Antibody swaps on the surface of a holin

The surface this antibody Fv covers is a compact stretch of a holin from Bacillota: the end of one helix, a loop, and part of the following helix. Its side chains are mostly small or nonpolar, with several threonines among them.

Target sequence: MDKEYWKRWIRAAGIRAIKTMAQTAVAAIGTTAVISGVDWALVGSTAALAGIMSLLTSIAGLPELKV

Starting antibody: VH: QVQLQQSGSELVRPGASVKLSCKASGYTSDTIEFHWVKQRPGQGLEWIGTINVVTGKAYYDEKFKNKATLTVDTSSSTAFMQLSSLTSEDSAVYFCTRGDFDYETGKTTHYWGQGTLVTVSA VL: QAVVTQESALTTSPGETVTLTCRSSTGAVTTDHHVNWVQEKPDHFFTGLIGDTSYRLPGVPARFSGSLIGHKAALTITGAQTEDESVYFCALGYNHTYVFGGGTKLTVL

Predicted structure:
């Protein structure tokens, strides 16, 4: 695998993780929260876990990995 | 097509418990919350509670905190409500709604289930 | 606990414009209340009409619109039709919770 493959992979995986974190944070805030009523620790931890899972899923999807 | 299917009617005795289900189908990745609503005959609507799909956190109206328990199974897109210590006051039609977030508009839509009749009979 | 108040009944005619209102006991209704409007048809058949104060749900006829008027939430039906004869509920959000109004019975003669 060449240097350009890993560069594209890192960018794609990183963008996917960021999108997943953002979507998860929106979902975790809910439909009726006001800013002062948001549990930011819960939102942040839930979003962080989703980002980690996105990266792990991307790693598991690598083609032709020799283990 | 967005769809929401509730479990069938229940006939139960006083003091028993019942667990109602509400299954979402069609574009379920947008679903962020489930809400539960009670309607007694000839009465208006009472909001029971809401469960967040990604955190699993539930919020309840004070009247239902000791009556209802909300859970969600994200893998099957199914919400559950358990009603405990049933009395005749709990005889009603129970609705679930799914709250979907539209990431393009930033707006929330709510789709209603068909309702589940619970009858508590001595 | 907040109380949400609606007109108990309204009567209109086909082609007329009618406005249903929804008031909060806690003060003026704002966009932070995330107002929802729901239609109840016969046999407990509920259909969402409006979410987030003014957002018309997919498949809802364009004659339905939501707004804030005079510190209240409003559902306006422009050119009412006979099939619009129903009960309409509003729901107001209060930071993770909701409260329903008592419902407005709309009669179209």
């Amino acid at each position: 695998m060449d240097k350009e493959y890993w560069k594209r992979w890192i960018r794609a995986a990183g963008i996917r993780a960021i999108k997943t974190m953002a979507q998860t944070a929106v979902a975790a805030i809910g439909t009726t929260a006001v800013i002062s009523g948001v549990d930011w620790a819960l939102v942040g931890s839930t979003a962080a876990l989703a980002g980690i899972m996105s990266l792990l899923t991307s790693i598991a999807g690598l083609p032709e990995l020799k283990v | 097509q967005v769809q929401l299917q509730q479990s069938g009617s229940e006939l139960v005795r006083p003091g028993a418990s019942v667990k109602l289900s509400c299954k979402a189908s069609g574009y379920t990745s947008d679903t962020i919350e489930f809400h539960w609503v009670k309607q007694r005959p000839g009465q208006g609507l009472e909001w029971i509670g809401t469960i967040n799909v990604v955190t699993g956190k539930a919020y309840y109206d004070e009247k239902f905190k000791n009556k209802a328990t909300l859970t969600v199974d994200t893998s099957s897109s199914t919400a559950f409500m358990q009603l405990s210590s049933l009395t005749s006051e709990d005889s009603a039609v129970y609705f679930c709604t799914r709250g979907d977030f539209d990431y393009e508009t930033g707006k929330t839509t709510h789709y209603w289930g068909q309702g589940t009749l619970v009858t508590v009979s001595a | 606990q907040a109380v949400v108040t609606q007109e108990s009944a309204l009567t209109t005619s086909p082609g007329e414009t009618v406005t249903l209102t929804c008031r909060s006991s806690t003060g003026a209704v704002t966009t932070d209340h995330h107002v929802n409007w729901v239609q109840e048809k016969p046999d407990h058949f509920f259909t969402g009409l409006i979410g987030d104060t003014s957002y018309r749900l997919p498949g809802v006829p364009a004659r339905f619109s939501g707004s804030l008027i005079g510190h209240k939430a409003a559902l306006t039906i422009t050119g009412a039709q006979t099939e619009d004869e129903s009960v309409y509920f509003c729901a107001l959000g209060y930071n993770h919770t909701y409260v329903f109004g008592g419902g407005t019975k709309l009669t179209v003669l």

The covered stretch lies between target Q23 and T46, with G30 through V34 in the loop. Antibody residues are marked HC for heavy chain or LC for light chain and are numbered sequentially along each chain, without a standard antibody scheme. Every structure and binding outcome here is a prediction, with no measured affinity behind it. Each trial is compared with the reference, the best design up to that point.

1. HC T55 in CDR-H2 rests against target A28, L42 and T46, while LC N95 in CDR-L3 hydrogen-bonds to the backbone of target T32 and V34 and touches V34. What follows from HC T55->I / LC N95->L? Predicted affinity is lower, and the starting design remains the reference. The variant cannot be placed reliably on the target, so its contacts are unknown. Both swaps replace polar groups with hydrocarbon, and the leucine lacks the amide that bonded to V34. That loss may matter, but the two swaps cannot be judged separately.

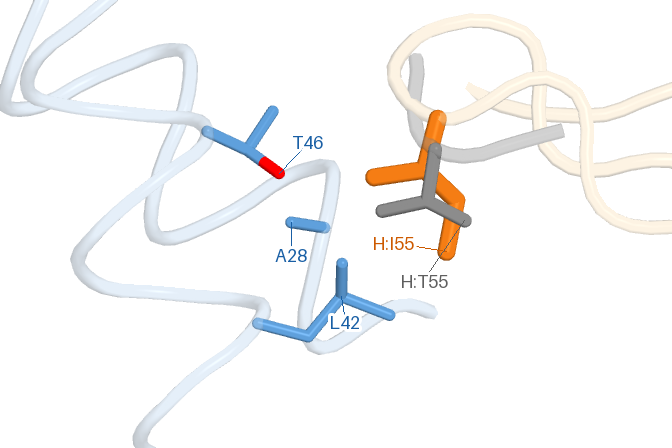
HC T55->I is shown near target A28, L42 and T46, with the old side chain in gray, the new one in orange and target residues in blue. Throughout, dashed lines are the polar contacts of just the one model drawn; the text goes by what most predictions agree on, which may be fewer bonds.

2. HC T108 in CDR-H3 lies against target T31, and LC Y98 in CDR-L3 against target T32. How does HC T108->M / LC Y98->S fare? It is predicted to bind more weakly and is dropped. No dependable binding geometry emerges. The longer methionine might crowd the target loop, or the serine might leave a gap where the ring sat.

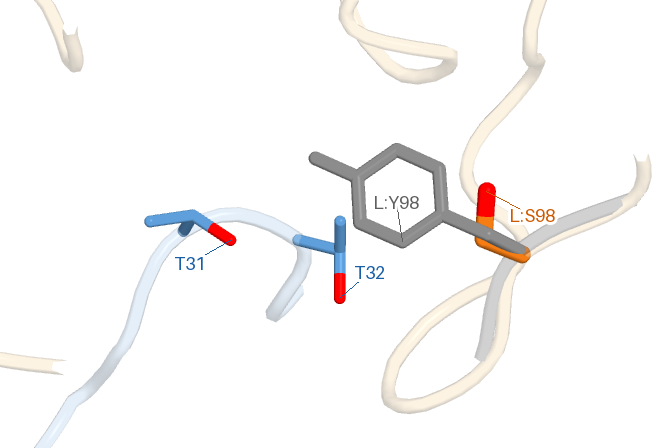
LC Y98->S is shown near target T31 and T32, with the variant laid onto the earlier design's pose.

3. LC H34 in CDR-L1 presses against target T32. What does LC H34->T do on its own? Predicted affinity increases, and this variant becomes the reference. The threonine hydrogen-bonds to the backbone of target T31. Nearby, LC Y98 gains a hydrogen bond to T31, and LC Y94 comes into contact with target V34. A short hydroxyl-bearing side chain probably lets the loop settle closer than the histidine ring allows, while giving its backbone a polar partner.

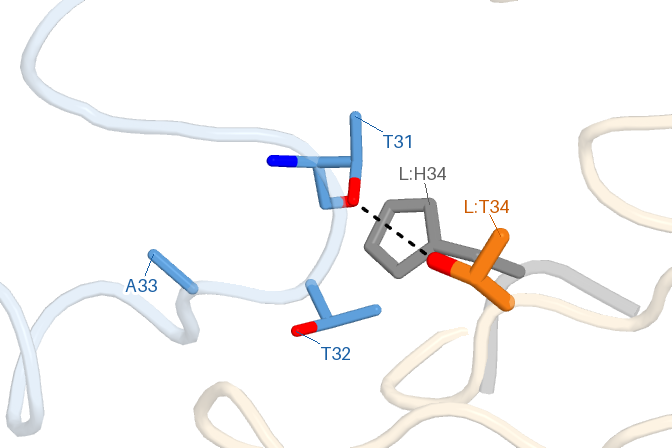
LC H34->T is shown near target T31, T32 and A33.

4. HC I32 in CDR-H1 covers target A27, G30 and T31, and LC Y98 now both bonds to T31 and touches T32. Where does HC I32->Q / LC Y98->E lead? Predicted affinity decreases, so neither swap is kept. The model gives no trustworthy placement. Glutamine brings a polar group to a largely nonpolar patch, and glutamate brings a charge beside a loop with no positive side chain to balance it. Either could be costly.

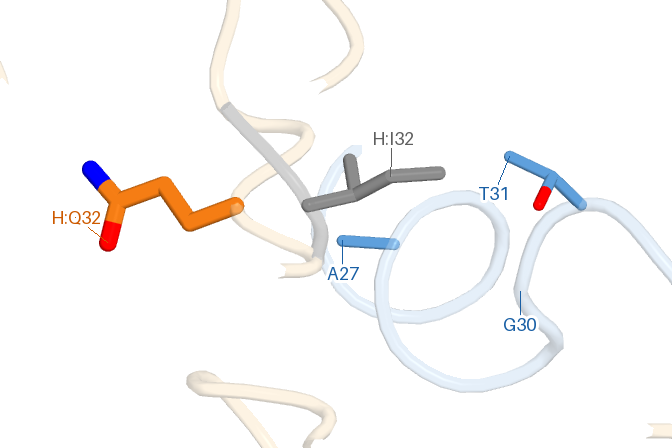
HC I32->Q is shown near target A27, G30 and T31.

5. HC N52 in CDR-H2 hydrogen-bonds to the backbone of target A27 and A28 and sits against A28. What is the effect of HC N52->V? The variant is predicted to bind more weakly, and the reference stands. Its position on the target is uncertain, but this single swap ties the loss to HC 52. Backbone carbonyls near the end of a helix often need outside partners, and a branched, purely nonpolar side chain likely covers them without offering one.

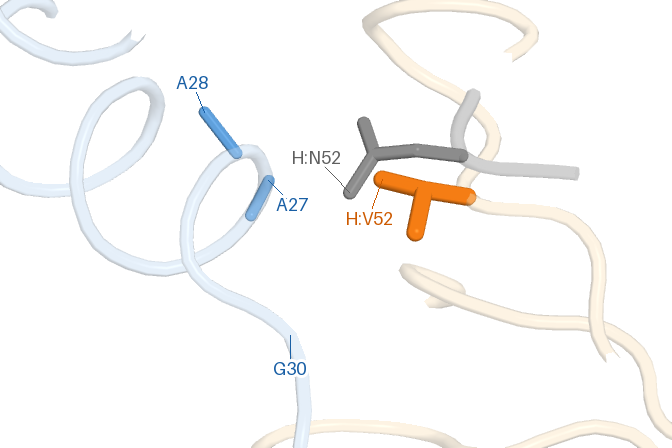
HC N52->V is shown near target A27, A28 and G30.

6. HC Y103 in CDR-H3 lies along target Q23 and V26 and hydrogen-bonds to the Q23 backbone, while LC G93 in CDR-L3 only grazes target T32. What comes of HC Y103->L / LC G93->S? Predicted affinity is lower, and both swaps are discarded. No convincing complex is modelled. Leucine has neither tyrosine's broad ring nor its hydroxyl, and serine adds a side chain where there may be little room. Which matters more is unresolved.

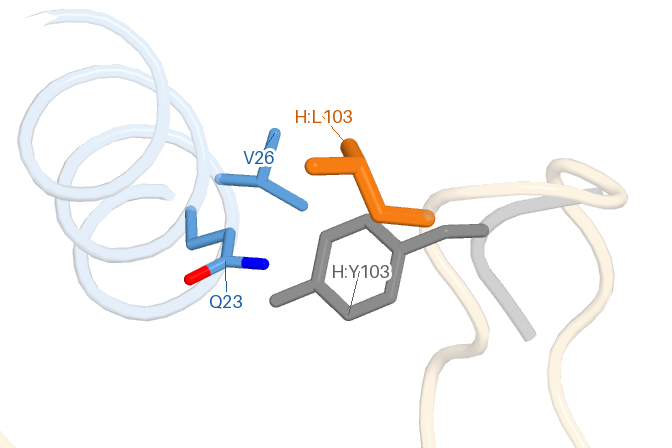
HC Y103->L is shown near target Q23 and V26.

7. HC T108 touches target T31, and LC Y98 contacts both T31 and T32. How does HC T108->R / LC Y98->E compare with the reference? Predicted affinity decreases, and the reference is unchanged. The new contacts cannot be established. Two charged side chains beside an uncharged loop could be expensive to strip of water, and arginine is also bulky. Since the glutamate appears in trial 4 as well, the arginine cannot be singled out.

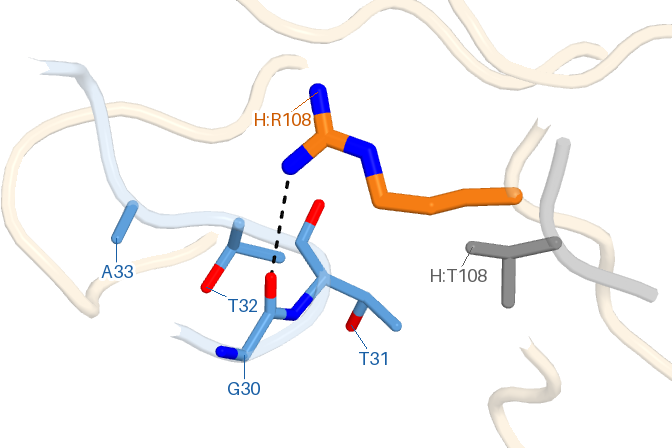
HC T108->R is shown near target G30, T31, T32 and A33.

8. HC E33 in CDR-H1 touches target G30 and T31 and hydrogen-bonds to both the backbone and side chain of T31, while LC G93 brushes target T32. What happens with HC E33->L / LC G93->N? Predicted affinity is much lower, and the variant is set aside. It has no reliable modelled position. Leucine cannot reproduce the carboxylate's grip on T31, which is a plausible cause, although crowding by the asparagine may contribute.

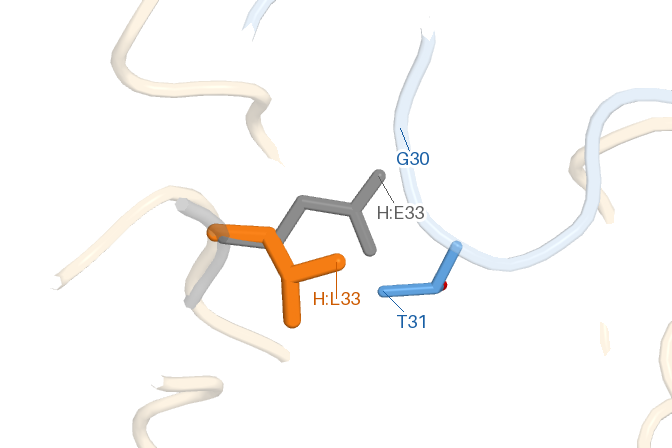
HC E33->L is shown near target G30 and T31, with the variant laid onto the earlier design's pose.

9. HC N52 bonds to the backbone of target A27 and A28, and LC Y98 engages target T31 and T32. What results from HC N52->K / LC Y98->N? Predicted affinity is about the same, so the reference stays. The lysine rests against target G30 without the former hydrogen bonds, and the new asparagine only skims T32. LC T34 trades its bond to T31 for contact with T32, HC I32 loses contact with T31, and HC E33 loses contact with G30. These contacts do not explain the even outcome. They do suggest that neither original residue is indispensable, and that a flexible polar side chain at HC 52 may be easier to accommodate than valine.

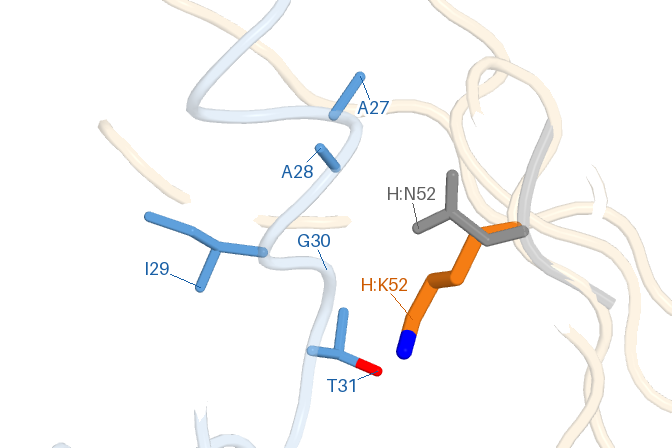
HC N52->K is shown near target A27, A28, I29, G30 and T31.

10. HC V54 in CDR-H2 meets target A27, A28 and T46, and HC T108 meets target T31. How does HC V54->A / HC T108->S turn out? The variant is predicted to bind more tightly and takes over as the reference. Alanine keeps the contact with A27 and A28 but no longer reaches T46, and serine only brushes T31. The gain is not explained by added contact. Smaller side chains may relieve crowding, though neither swap can take the credit alone.

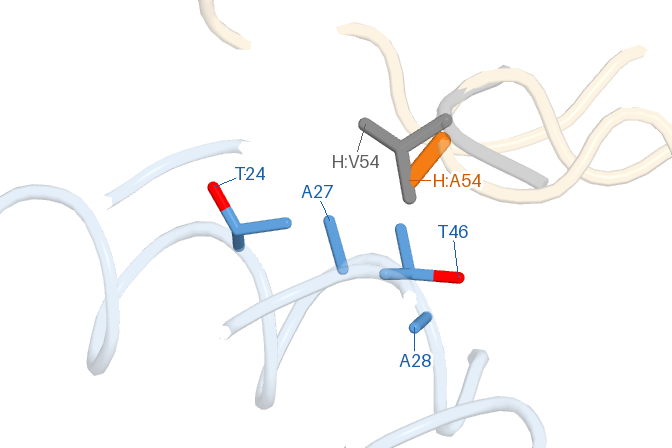
HC V54->A is shown near target T24, A27, A28 and T46.

11. HC G99 in CDR-H3 has no consistent contact with the target, whereas LC Y98 still bonds to target T31 and touches T32. What does HC G99->V / LC Y98->T bring? Predicted affinity is higher, and both swaps pass into the reference. The valine lightly touches T31, and the threonine lightly touches T32. LC H96 gains a backbone-to-backbone hydrogen bond with T32, while HC I32 and HC E33 lose contact with target G30. The loop may be seated better as bulk shifts from one chain to the other. Because the tyrosine is dispensable here, its removal alone is an unconvincing explanation for the earlier losses.

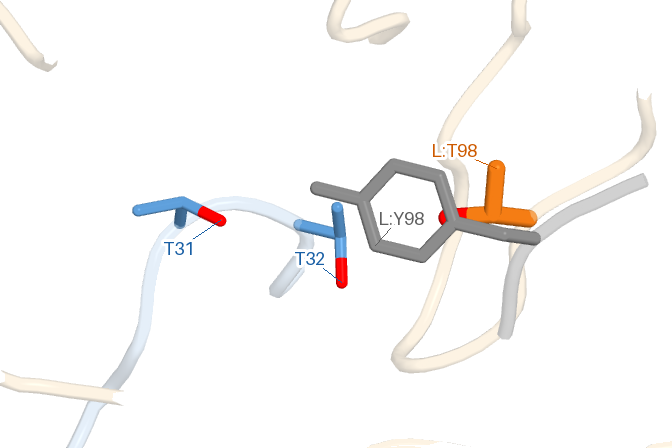
LC Y98->T is shown near target T31 and T32.

12. LC G93 grazes target T32, and LC H96 in CDR-L3 bonds to T32 through its own backbone, touches target A33 and bonds to the backbone of target G37. What is the outcome of LC G93->I / LC H96->K? Predicted affinity decreases sharply, and the reference holds. The isoleucine just reaches target T31, and the lysine bonds to the backbone of target I29 in place of the histidine's contacts. HC I32 regains G30, but LC T34 loses its bond to the T31 backbone and LC N95 its backbone pairing with T32. The light chain's hold on the loop appears disrupted. Every replacement of LC G93 so far accompanies a loss, which hints at tight space, though each comes with a second swap.

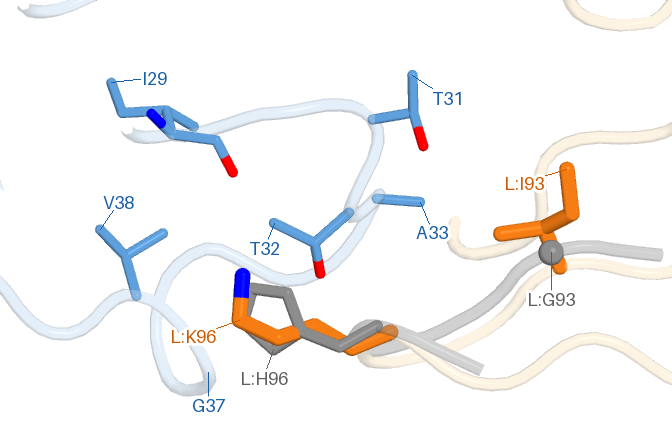
LC G93->I / LC H96->K is shown near target I29, T31, T32, A33, G37 and V38.

13. HC F101 in CDR-H3 rests on target V26. What does HC F101->Y do? Predicted affinity is essentially unchanged, and the swap is not adopted. Tyrosine makes the same contact with V26. The shared ring probably does the work, and the added hydroxyl finds no partner on the target.

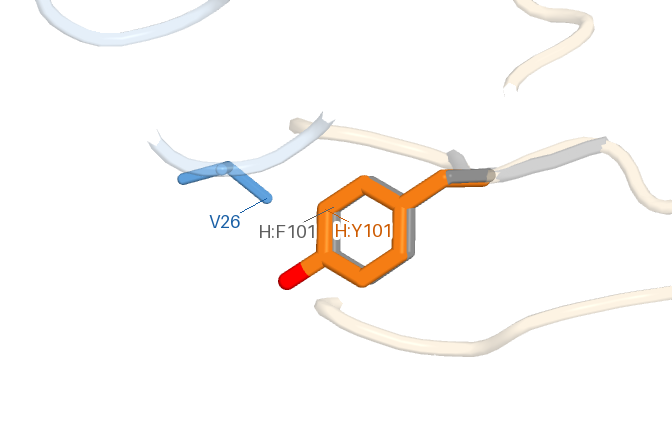
HC F101->Y is shown near target V26.

14. HC F101 touches target V26, and LC H96 contacts target T32, A33 and G37. How does HC F101->Y / LC H96->Y perform? Predicted affinity increases, making this the new reference. HC Y101 stays on V26. LC Y96 keeps the backbone-mediated bonds to T32 and the contact with A33, and it exchanges the bond to G37 for one to the backbone of target I29. HC K57 in CDR-H2 also gains a salt bridge with target D39. As HC F101->Y is neutral alone, the gain points to LC H96->Y. The lysine in trial 12 also reaches I29, so the likely advantage is reaching it while preserving the hold on T32 and A33.

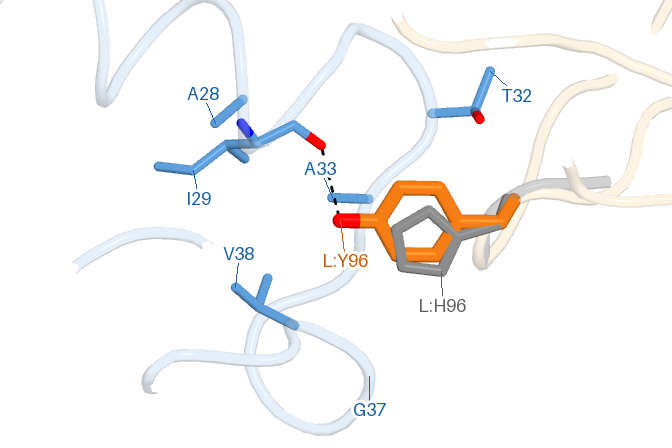
LC H96->Y is shown near target A28, I29, T32, A33, G37 and V38.

15. HC Y101 lies against target V26. What follows from HC Y101->W? The variant is predicted to bind far more weakly and is rejected. It cannot be positioned with confidence. Phenylalanine and tyrosine are both accepted here, so tryptophan's wider, fused ring system is probably too large for the space or distorts CDR-H3.

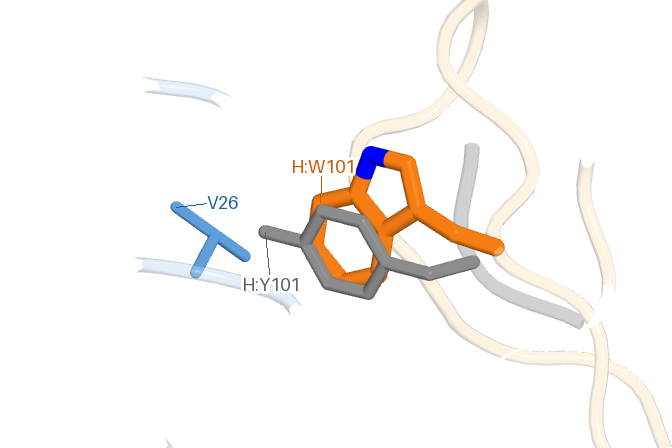
HC Y101->W is shown near target V26, with the variant laid onto the earlier design's pose.

The best design overall comes from trial 14. It carries HC V54->A / G99->V / F101->Y / T108->S and LC H34->T / H96->Y / Y98->T. Its predicted affinity is much higher than that of the starting antibody, and its interface is modelled with confidence.

Final antibody: VH: QVQLQQSGSELVRPGASVKLSCKASGYTSDTIEFHWVKQRPGQGLEWIGTINVATGKAYYDEKFKNKATLTVDTSSSTAFMQLSSLTSEDSAVYFCTRVDYDYETGKSTHYWGQGTLVTVSA VL: QAVVTQESALTTSPGETVTLTCRSSTGAVTTDHTVNWVQEKPDHFFTGLIGDTSYRLPGVPARFSGSLIGHKAALTITGAQTEDESVYFCALGYNYTTVFGGGTKLTVL

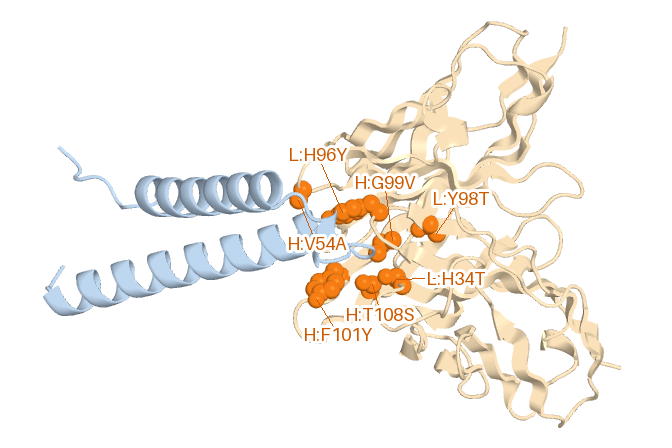
The whole final complex is shown with the target in pale blue, the antibody in pale orange and side chains that differ from the start as orange spheres.

For this target, the predictions favor hydrogen-bond partners along the loop, especially for its backbone. HC E33 and LC T34 hold target T31, while LC N95 and LC Y96 pair with the backbone of T32. Tyrosine at LC 96 also reaches target I29 and covers A33, and LC Y94 covers V34. Small side chains suit the loop's surroundings: glycine at LC 93, threonine at LC 98 and serine at HC 108, with valine at HC 99, though the evidence for each comes from paired swaps.

On the helices, the predictions favor phenylalanine or tyrosine at HC 101 against target V26, with HC Y103 spanning V26 and Q23. HC I32 and a small residue at HC 54 cover the alanine patch at A27 and A28, where a polar side chain at HC 52 can meet the backbone. HC T55 and HC K57 rest on target L42, with the lysine also pairing with D39.

The clearest choices to avoid are tryptophan at HC 101 and valine at HC 52, each tested alone. Paired swaps also caution against long or charged side chains at HC 108, glutamate at LC 98, any side chain at LC 93, and exchanging the hydrogen-bonding groups of HC E33, HC Y103 or LC N95 for plain hydrocarbon.